Changing a nanobody against a DUF3887 domain protein

The surface this nanobody covers in the models combines the side of a helix with neighbouring strands and loops, mixing polar and hydrophobic side chains. It belongs to a DUF3887 domain-containing protein from Flavobacterium. All structures and outcomes here are computed rather than measured, with each change judged from its predicted interface.

Target sequence: MKKVLLLWFLLVGFNMAFAQNQMQKNAIENFTIQYNNNDFDKIYESFSPKMQSAYSKKYYFSFFATVKKSRGSLLSVQLVDYSEKAQKSRAQYTGHFEYGSAIIRITMNAQNQIIGIYIKKENLL

Starting nanobody: QVQLVESGGGLVQAGGSLRLSCAASGFAVESANTAWYRQAPGKEREWVAAISKYGGTTKYADSVKGRFTISRDNAKNTVYLQMNSLKPEDTAVYYCYVILTKIYWGQGTQVTVSA

Backbone model:
Amino acid sequence: MKKVLLLWFLLVGFNMAFAQNQMQKNAIENFTIQYNNNDFDKIYESFSPKMQSAYSKKYYFSFFATVKKSRGSLLSVQLVDYSEKAQKSRAQYTGHFEYGSAIIRITMNAQNQIIGIYIKKENLL
Amino acid sequence: QVQLVESGGGLVQAGGSLRLSCAASGFAVESANTAWYRQAPGKEREWVAAISKYGGTTKYADSVKGRFTISRDNAKNTVYLQMNSLKPEDTAVYYCYVILTKIYWGQGTQVTVSA
Repeated sequence: MKKVLLLWFLLVGFNMAFAQNQMQKNAIENFTIQYNNNDFDKIYESFSPKMQSAYSKKYYFSFFATVKKSRGSLLSVQLVDYSEKAQKSRAQYTGHFEYGSAIIRITMNAQNQIIGIYIKKENLL
Repeated sequence: QVQLVESGGGLVQAGGSLRLSCAASGFAVESANTAWYRQAPGKEREWVAAISKYGGTTKYADSVKGRFTISRDNAKNTVYLQMNSLKPEDTAVYYCYVILTKIYWGQGTQVTVSA
């Protein structure tokens, strides 16, 4: 029984995408709503203290406002990669915006805080 | 108060067509970003198509591009998914999805495409 469970765990890991955890599912849902509503203060509140201290609040707001101006609303996301390591999770999406696609990547700690967020204009399309 | 009701699913042969409807109440469909998602047995929900509020910009997953068309009828408060050249791989429960102050899902409509 124990050896079978271990083997199953290894086989599941080999058989493609790991199930995205609920924190990451909630994070992309919240980001989508907050980004579309220009609720950038709520996005900022989801950051870890270390991430908040890396740049000013005004810098983060300007970044999201610039993305919003150039790409419009985020209409949908499609998960393209997911991993967990050392109490951290990382989810990468194709984000389908009104005016083009972009890569969205969210890294989270075990405390339900965002510790990295990237929106890259250049993507594989 | 907000409700989404999908309809138009069914059994169809490969190569056939179906039109799905998402009848909305509690909000105007033109004021919301709307999408279709689908979920095959044993799989995660996957995005299919989206239409933006007001301007009506449409986007499609690569797997359905050229075969499916999302559209909106504001007078009927309804979003449509026209599905042409259906394949067995399109077999899934199809869900309507809307982004307002929160995200709402419909209850889904089954589409089954036989070989």

Numbering runs sequentially along each chain and follows no antibody scheme. Each candidate is compared with the parent sequence, the best design so far. The starting nanobody has no reliably modelled position on the target, so its residues have no known contacts.

The binder's I103 lies in CDR3, the third binding loop. May I ask whether I103F is bad news for binding? No, it is predicted to be neither good nor bad. The aromatic ring leaves the placement just as uncertain, and the parent stays.

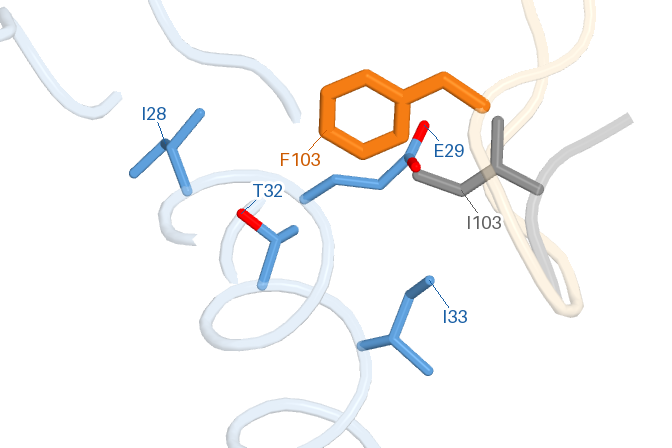
I103F near the target's E29, T32 and I33, with the old side chain gray, the new one orange and target residues blue. Only one of the repeated predictions is pictured each time, with dashes for its possible hydrogen bonds; the text follows the consensus of the predictions, so the two can differ.

The binder's A50 is in CDR2. Sorry to bother you, but is A50L together with I103K a favourable change? No, the prediction is unfavourable. The pair adds bulk to one loop and charge to another, and the effects cannot be separated.

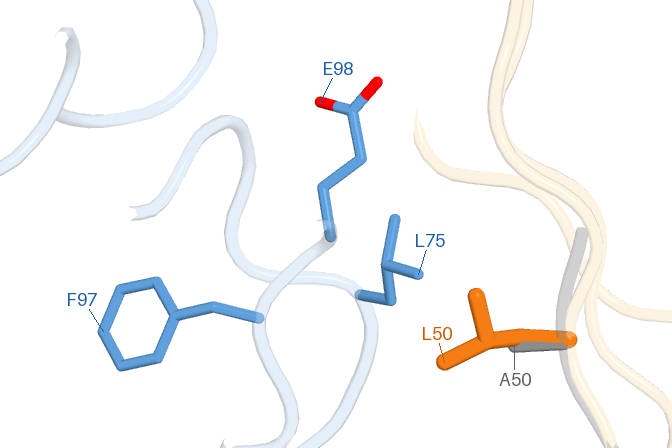
A50L near the target's L75, F97 and E98, with the old binder laid onto the new pose.

The binder's S52 is a small polar residue in CDR2. Excuse the basic question, but what does S52L do to affinity? It reduces predicted affinity. The placement remains unresolved, so no contact explains why.

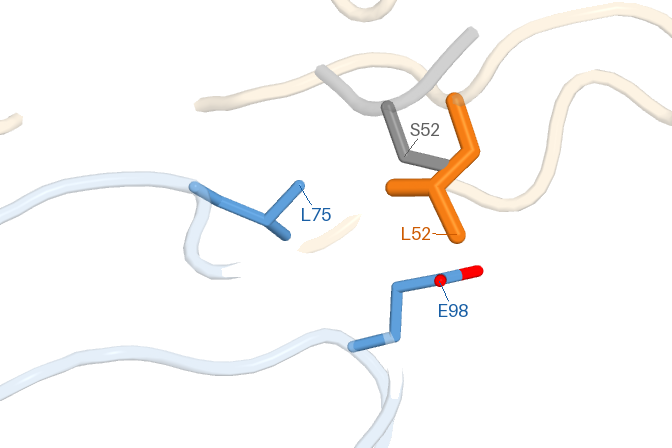
S52L near the target's L75 and E98.

Would A50I, a branched hydrophobic side chain in CDR2, be a step backward? Yes, modelled binding worsens. Like the candidate carrying leucine here, it finds no dependable fit, so extra hydrocarbon alone seems not to help.

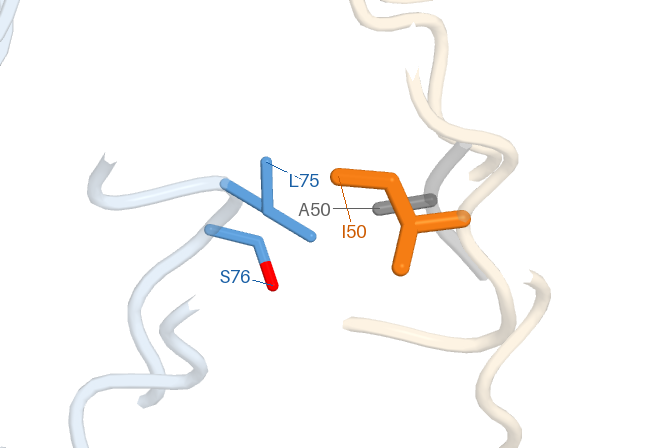
A50I near the target's L75 and S76.

What is the verdict on S52Y, which puts a ring in CDR2? Detrimental, by prediction. Leucine and tyrosine are both larger than serine, so space may be limited, though no trustworthy structure confirms it.

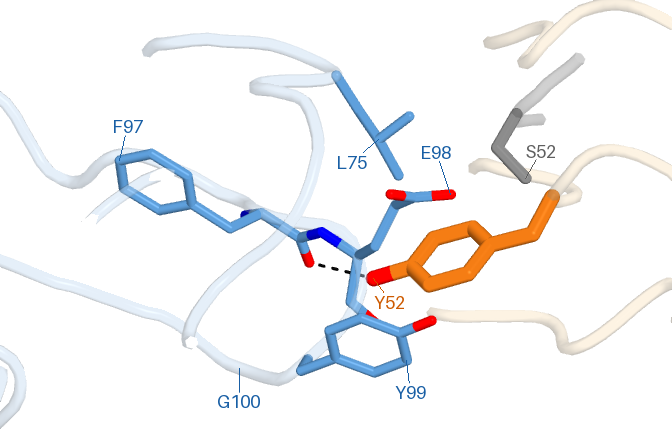
S52Y near the target's L75, F97, E98 and Y99.

The binder's Y97 and T101 each bring a hydroxyl to CDR3. If you don't mind my asking, is Y97F with T101I bad news? Yes, predicted binding suffers. Both hydroxyls go and the placement is still in doubt, so neither change can be singled out.

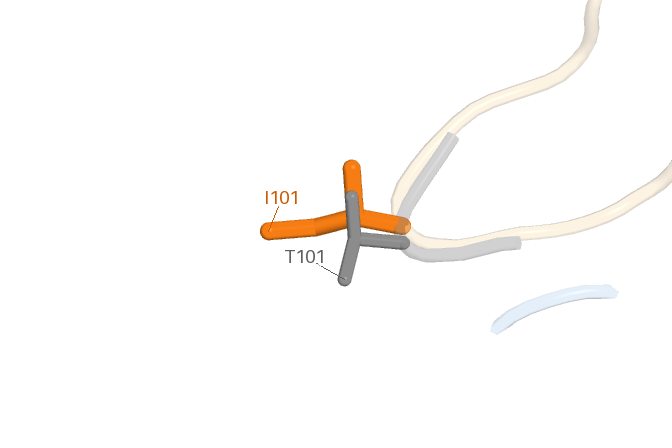
T101I, with no target residue close enough to be drawn.

The binder's N33 is in CDR1. Could you say whether N33Y is favourable? No, it is computed to be unfavourable. Trading a small amide for a large ring yields no reliable contacts to interpret.

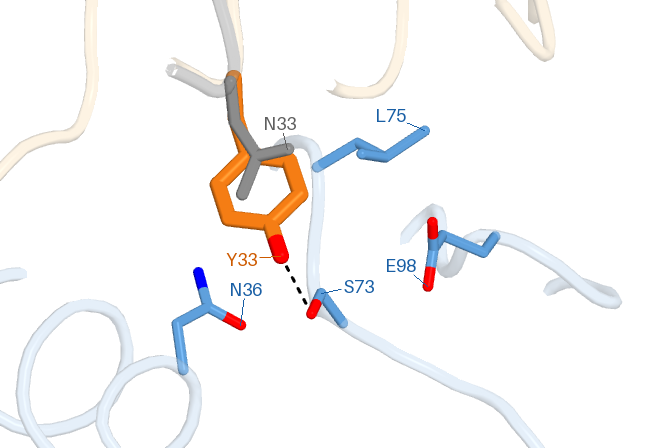
N33Y near the target's N36, S73, L75 and E98.

The binder's I99 is a hydrophobic CDR3 residue. What does I99F do to affinity? It lowers the predicted affinity. A larger hydrophobic group fails to settle the nanobody onto the target.

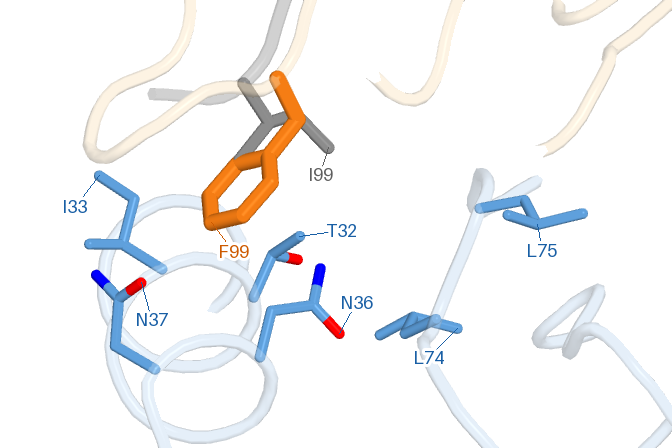
I99F near the target's T32, I33, N36 and L75.

Would K102W, exchanging a positive charge in CDR3 for a bulky ring, be a step backward? Yes, binding is expected to worsen. With the placement unsettled, the cause is unclear, and the starting sequence remains the parent.

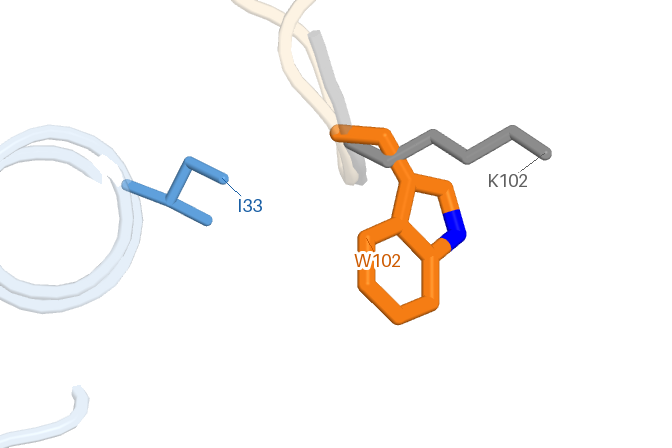
K102W near the target's I33.

And the verdict on I99Q, which gives CDR3 a polar amide? Beneficial, by a large predicted margin, and it becomes the parent. The nanobody now has a well-defined position. Its Q99 rests against the target's I33 and hydrogen bonds to N36 and to the backbone of L74 and L75. An amide can both donate and accept hydrogen bonds, which isoleucine and phenylalanine side chains cannot. It probably anchors the binder by linking the target's helix to the adjacent strand.

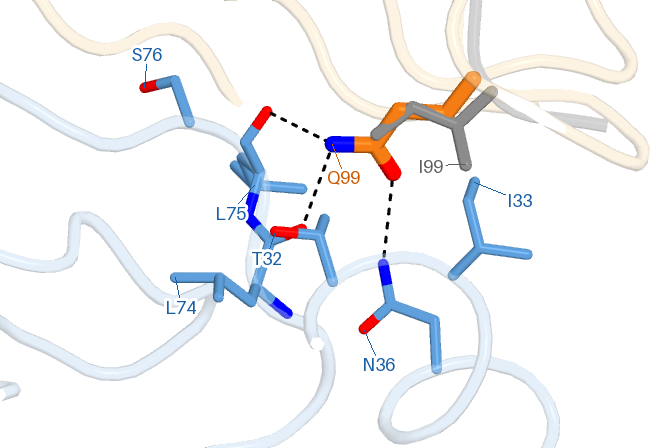
I99Q near the target's I33, N36, L74 and L75.

In this parent, the binder's N33 lies against the target's L75, and its Y97 grazes T32, L75 and S76. May I ask whether N33D with Y97R is bad news? Yes, predicted binding falls sharply, and the defined placement is lost. Two new charges beside a leucine may be costly to bury, but either change could be responsible.

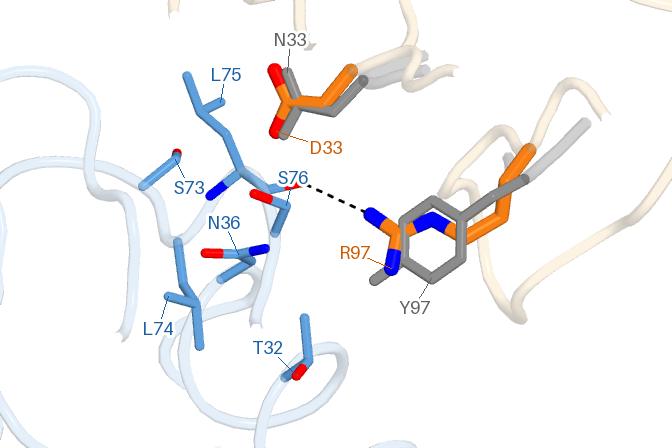
N33D and Y97R near the target's T32, L75 and S76.

The binder's T57, in CDR2, brushes the target's L75 and E98, while its K102 brushes I33. Could you tell me whether T57I with K102R is favourable? Yes, the prediction is favourable, and both join the parent. The binder's I57 now sits against the target's E98, probably using the glutamate's hydrocarbon stem, while R102 touches I33 only lightly. That points toward I57, but neither change is tested alone.

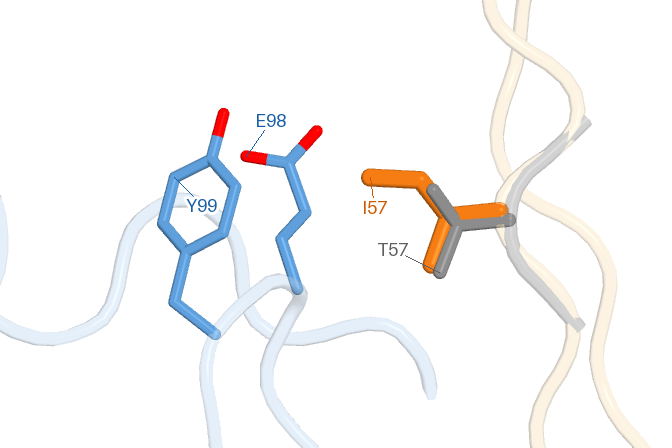
T57I near the target's E98 and Y99.

The binder's Q99 contacts the target's I33 and bonds to N36 and the L74 and L75 backbone. What does reverting it with Q99I do to affinity? It greatly reduces predicted affinity. Isoleucine lies against the target's T32 and I33 without those bonds, and the binder's W105 loses its hydrogen bond to the target's E29. The binder's A50, S52 and I57 gain packing against the target's L75, E98 and Y99 respectively, which apparently cannot replace the polar anchor.

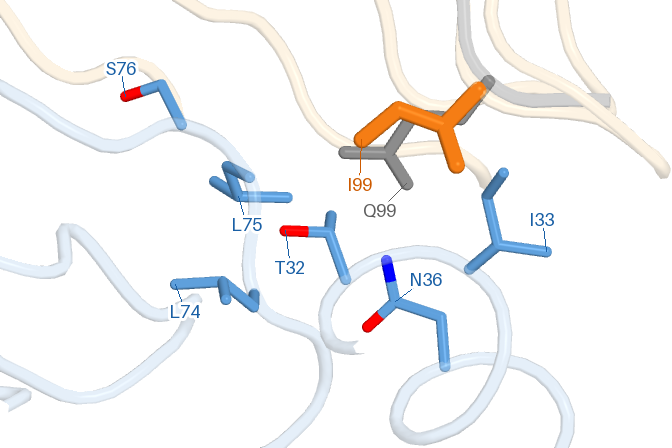
Q99I near the target's T32, I33, N36 and L75.

The binder's K53, in CDR2, has no steady contact, while Q99 bonds to helix and strand. Would K53R with Q99T be a step backward? Yes, modelled binding is far worse. R53 only skims the target's N36, N37 and S73, and T99 skims T32 and N36. The same CDR2 packing appears as with Q99I, and the bond from W105 goes again. Threonine is polar but probably too short to bridge the gap, although K53R may contribute.

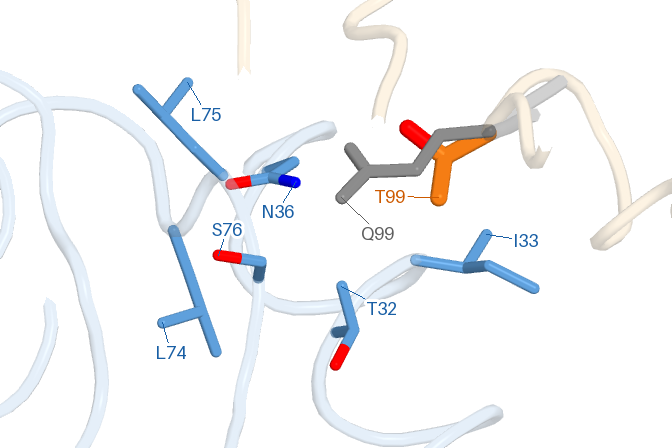
Q99T near the target's T32, N36, L74 and L75.

The binder's A50 makes only glancing contact with the target's L75 and S76. Your verdict on A50T? Beneficial in the prediction, so it joins the parent. T50 nestles against the target's L75 and hydrogen bonds to S76. Elsewhere, the binder's E44 gains contact with the target's L79 and a bond to the Q20 backbone, while its K59 leaves the target's E98 to bond with the F97 backbone. A methyl and a hydroxyl seem to suit this leucine and serine pair. Isoleucine and leucine lack the hydroxyl, though they were tried in a different parent.

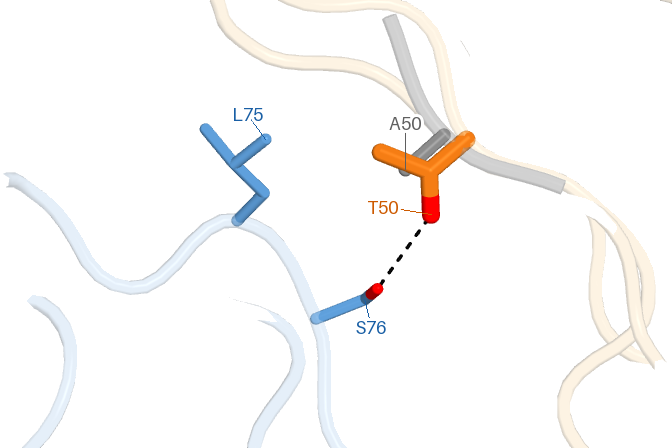
A50T near the target's L75 and S76.

The binder's Y97 lightly touches the target's T32, L75 and S76. Might I ask whether Y97F alone is bad news? Yes, predicted binding weakens. F97 keeps only a faint contact with the target's L75. The hydroxyl may help occupy a polar space, though no hydrogen bond from it is seen.

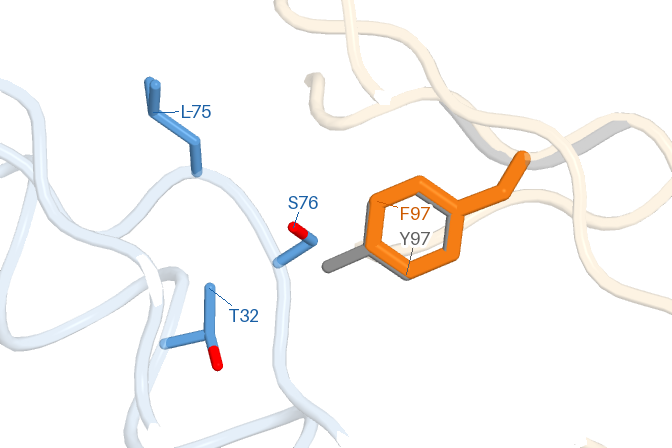
Y97F near the target's T32, L75 and S76.

The binder's N33 rests on the target's L75. Sorry to trouble you, but is N33Y favourable in this parent? No, the prediction is unfavourable. Y33 hydrogen bonds to the target's S73 and E98 and lies against S73 and L75. The binder's T50 gains packing with the target's S76, while its S52 loses L75. The ring may disturb its neighbours, but these contacts do not clearly explain the decline.

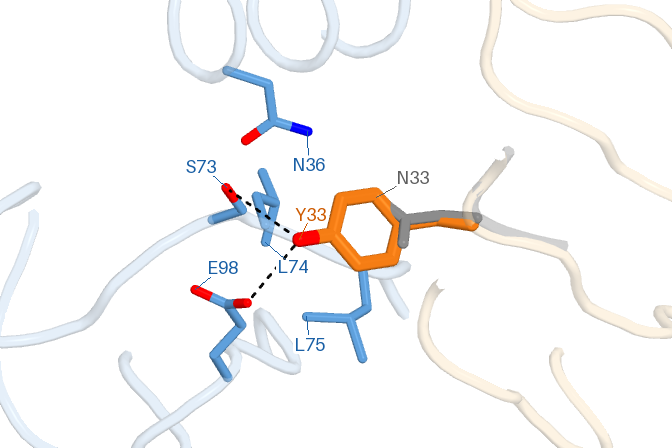
N33Y near the target's S73, L75 and E98.

The binder's T101 grazes the target's I33, beside the hydrogen-bonding Q99. What does Q99Y with T101M do to affinity? It cuts predicted affinity severely, and no reliable placement survives. A rigid ring probably cannot reproduce the amide's bonds, although the methionine's share is unknown.

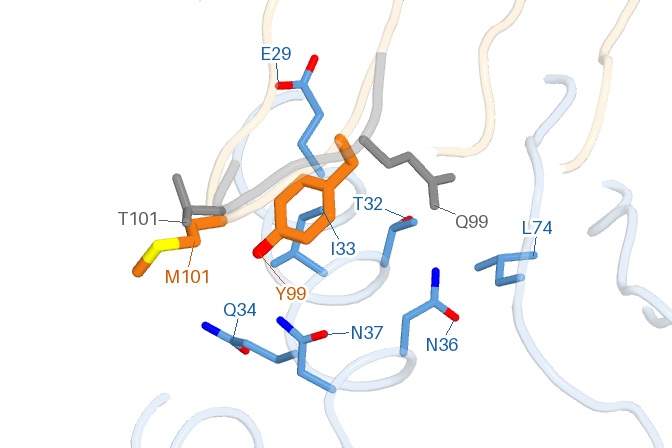
Q99Y and T101M near the target's I33, N36 and L74, with the variant laid onto the earlier design's pose.

The binder's E30, in CDR1, has no lasting contact, while Q99 bonds to the target's N36 and backbone. Would E30R with Q99I be a step backward? Yes, computed binding is much worse. R30 finds no steady partner, and I99 lies against the target's T32 and L75 without hydrogen bonding. Since Q99I alone caused a large drop earlier, it is the likely cause.

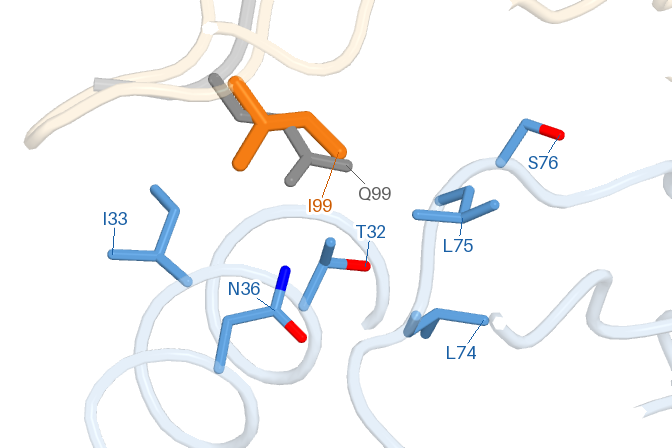
Q99I near the target's T32, N36, L74 and L75.

The best design carries A50T, T57I, I99Q and K102R. It has a confidently modelled interface and is predicted to bind far better than the start.

Final nanobody: QVQLVESGGGLVQAGGSLRLSCAASGFAVESANTAWYRQAPGKEREWVATISKYGGITKYADSVKGRFTISRDNAKNTVYLQMNSLKPEDTAVYYCYVQLTRIYWGQGTQVTVSA

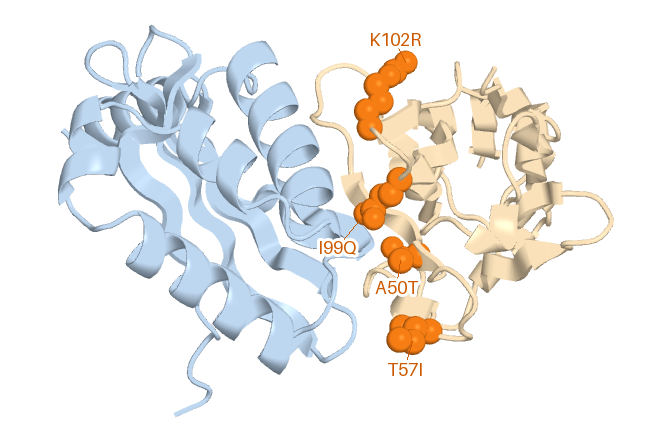
The whole final complex, with the target pale blue, the binder pale orange and side chains that differ from the start as orange spheres.

Above all, the predictions favor glutamine at binder position 99, long enough to reach the target's N36 and the L74 and L75 backbone while resting on I33. The target's L75 is the main packing point, surrounded by the binder's N33, T50, S52 and I57. Position 50 suits a small side chain whose hydroxyl can meet the target's S76. Isoleucine at 57, which also covers the target's E98, is favored in the company of R102.

The rest of the modelled interface uses original residues. The binder's framework W47 lies against the target's S76, Q78 and H96 and bonds to S76 and Q78, while its Y37, E44 and K59 bond to the target's backbone at V77, Q20 and F97. On the helix, the binder's I103 covers E29 and I33, and its W105 bonds to E29.

The predictions argue against hydrophobic, aromatic or short replacements for the binder's Q99, removing the hydroxyl of Y97, and charging positions 33 and 97 together. They also disfavor tyrosine at 33 and, less certainly, bulky side chains at 50 and 52. What they reward is well-placed hydrogen bonding with modest packing around it.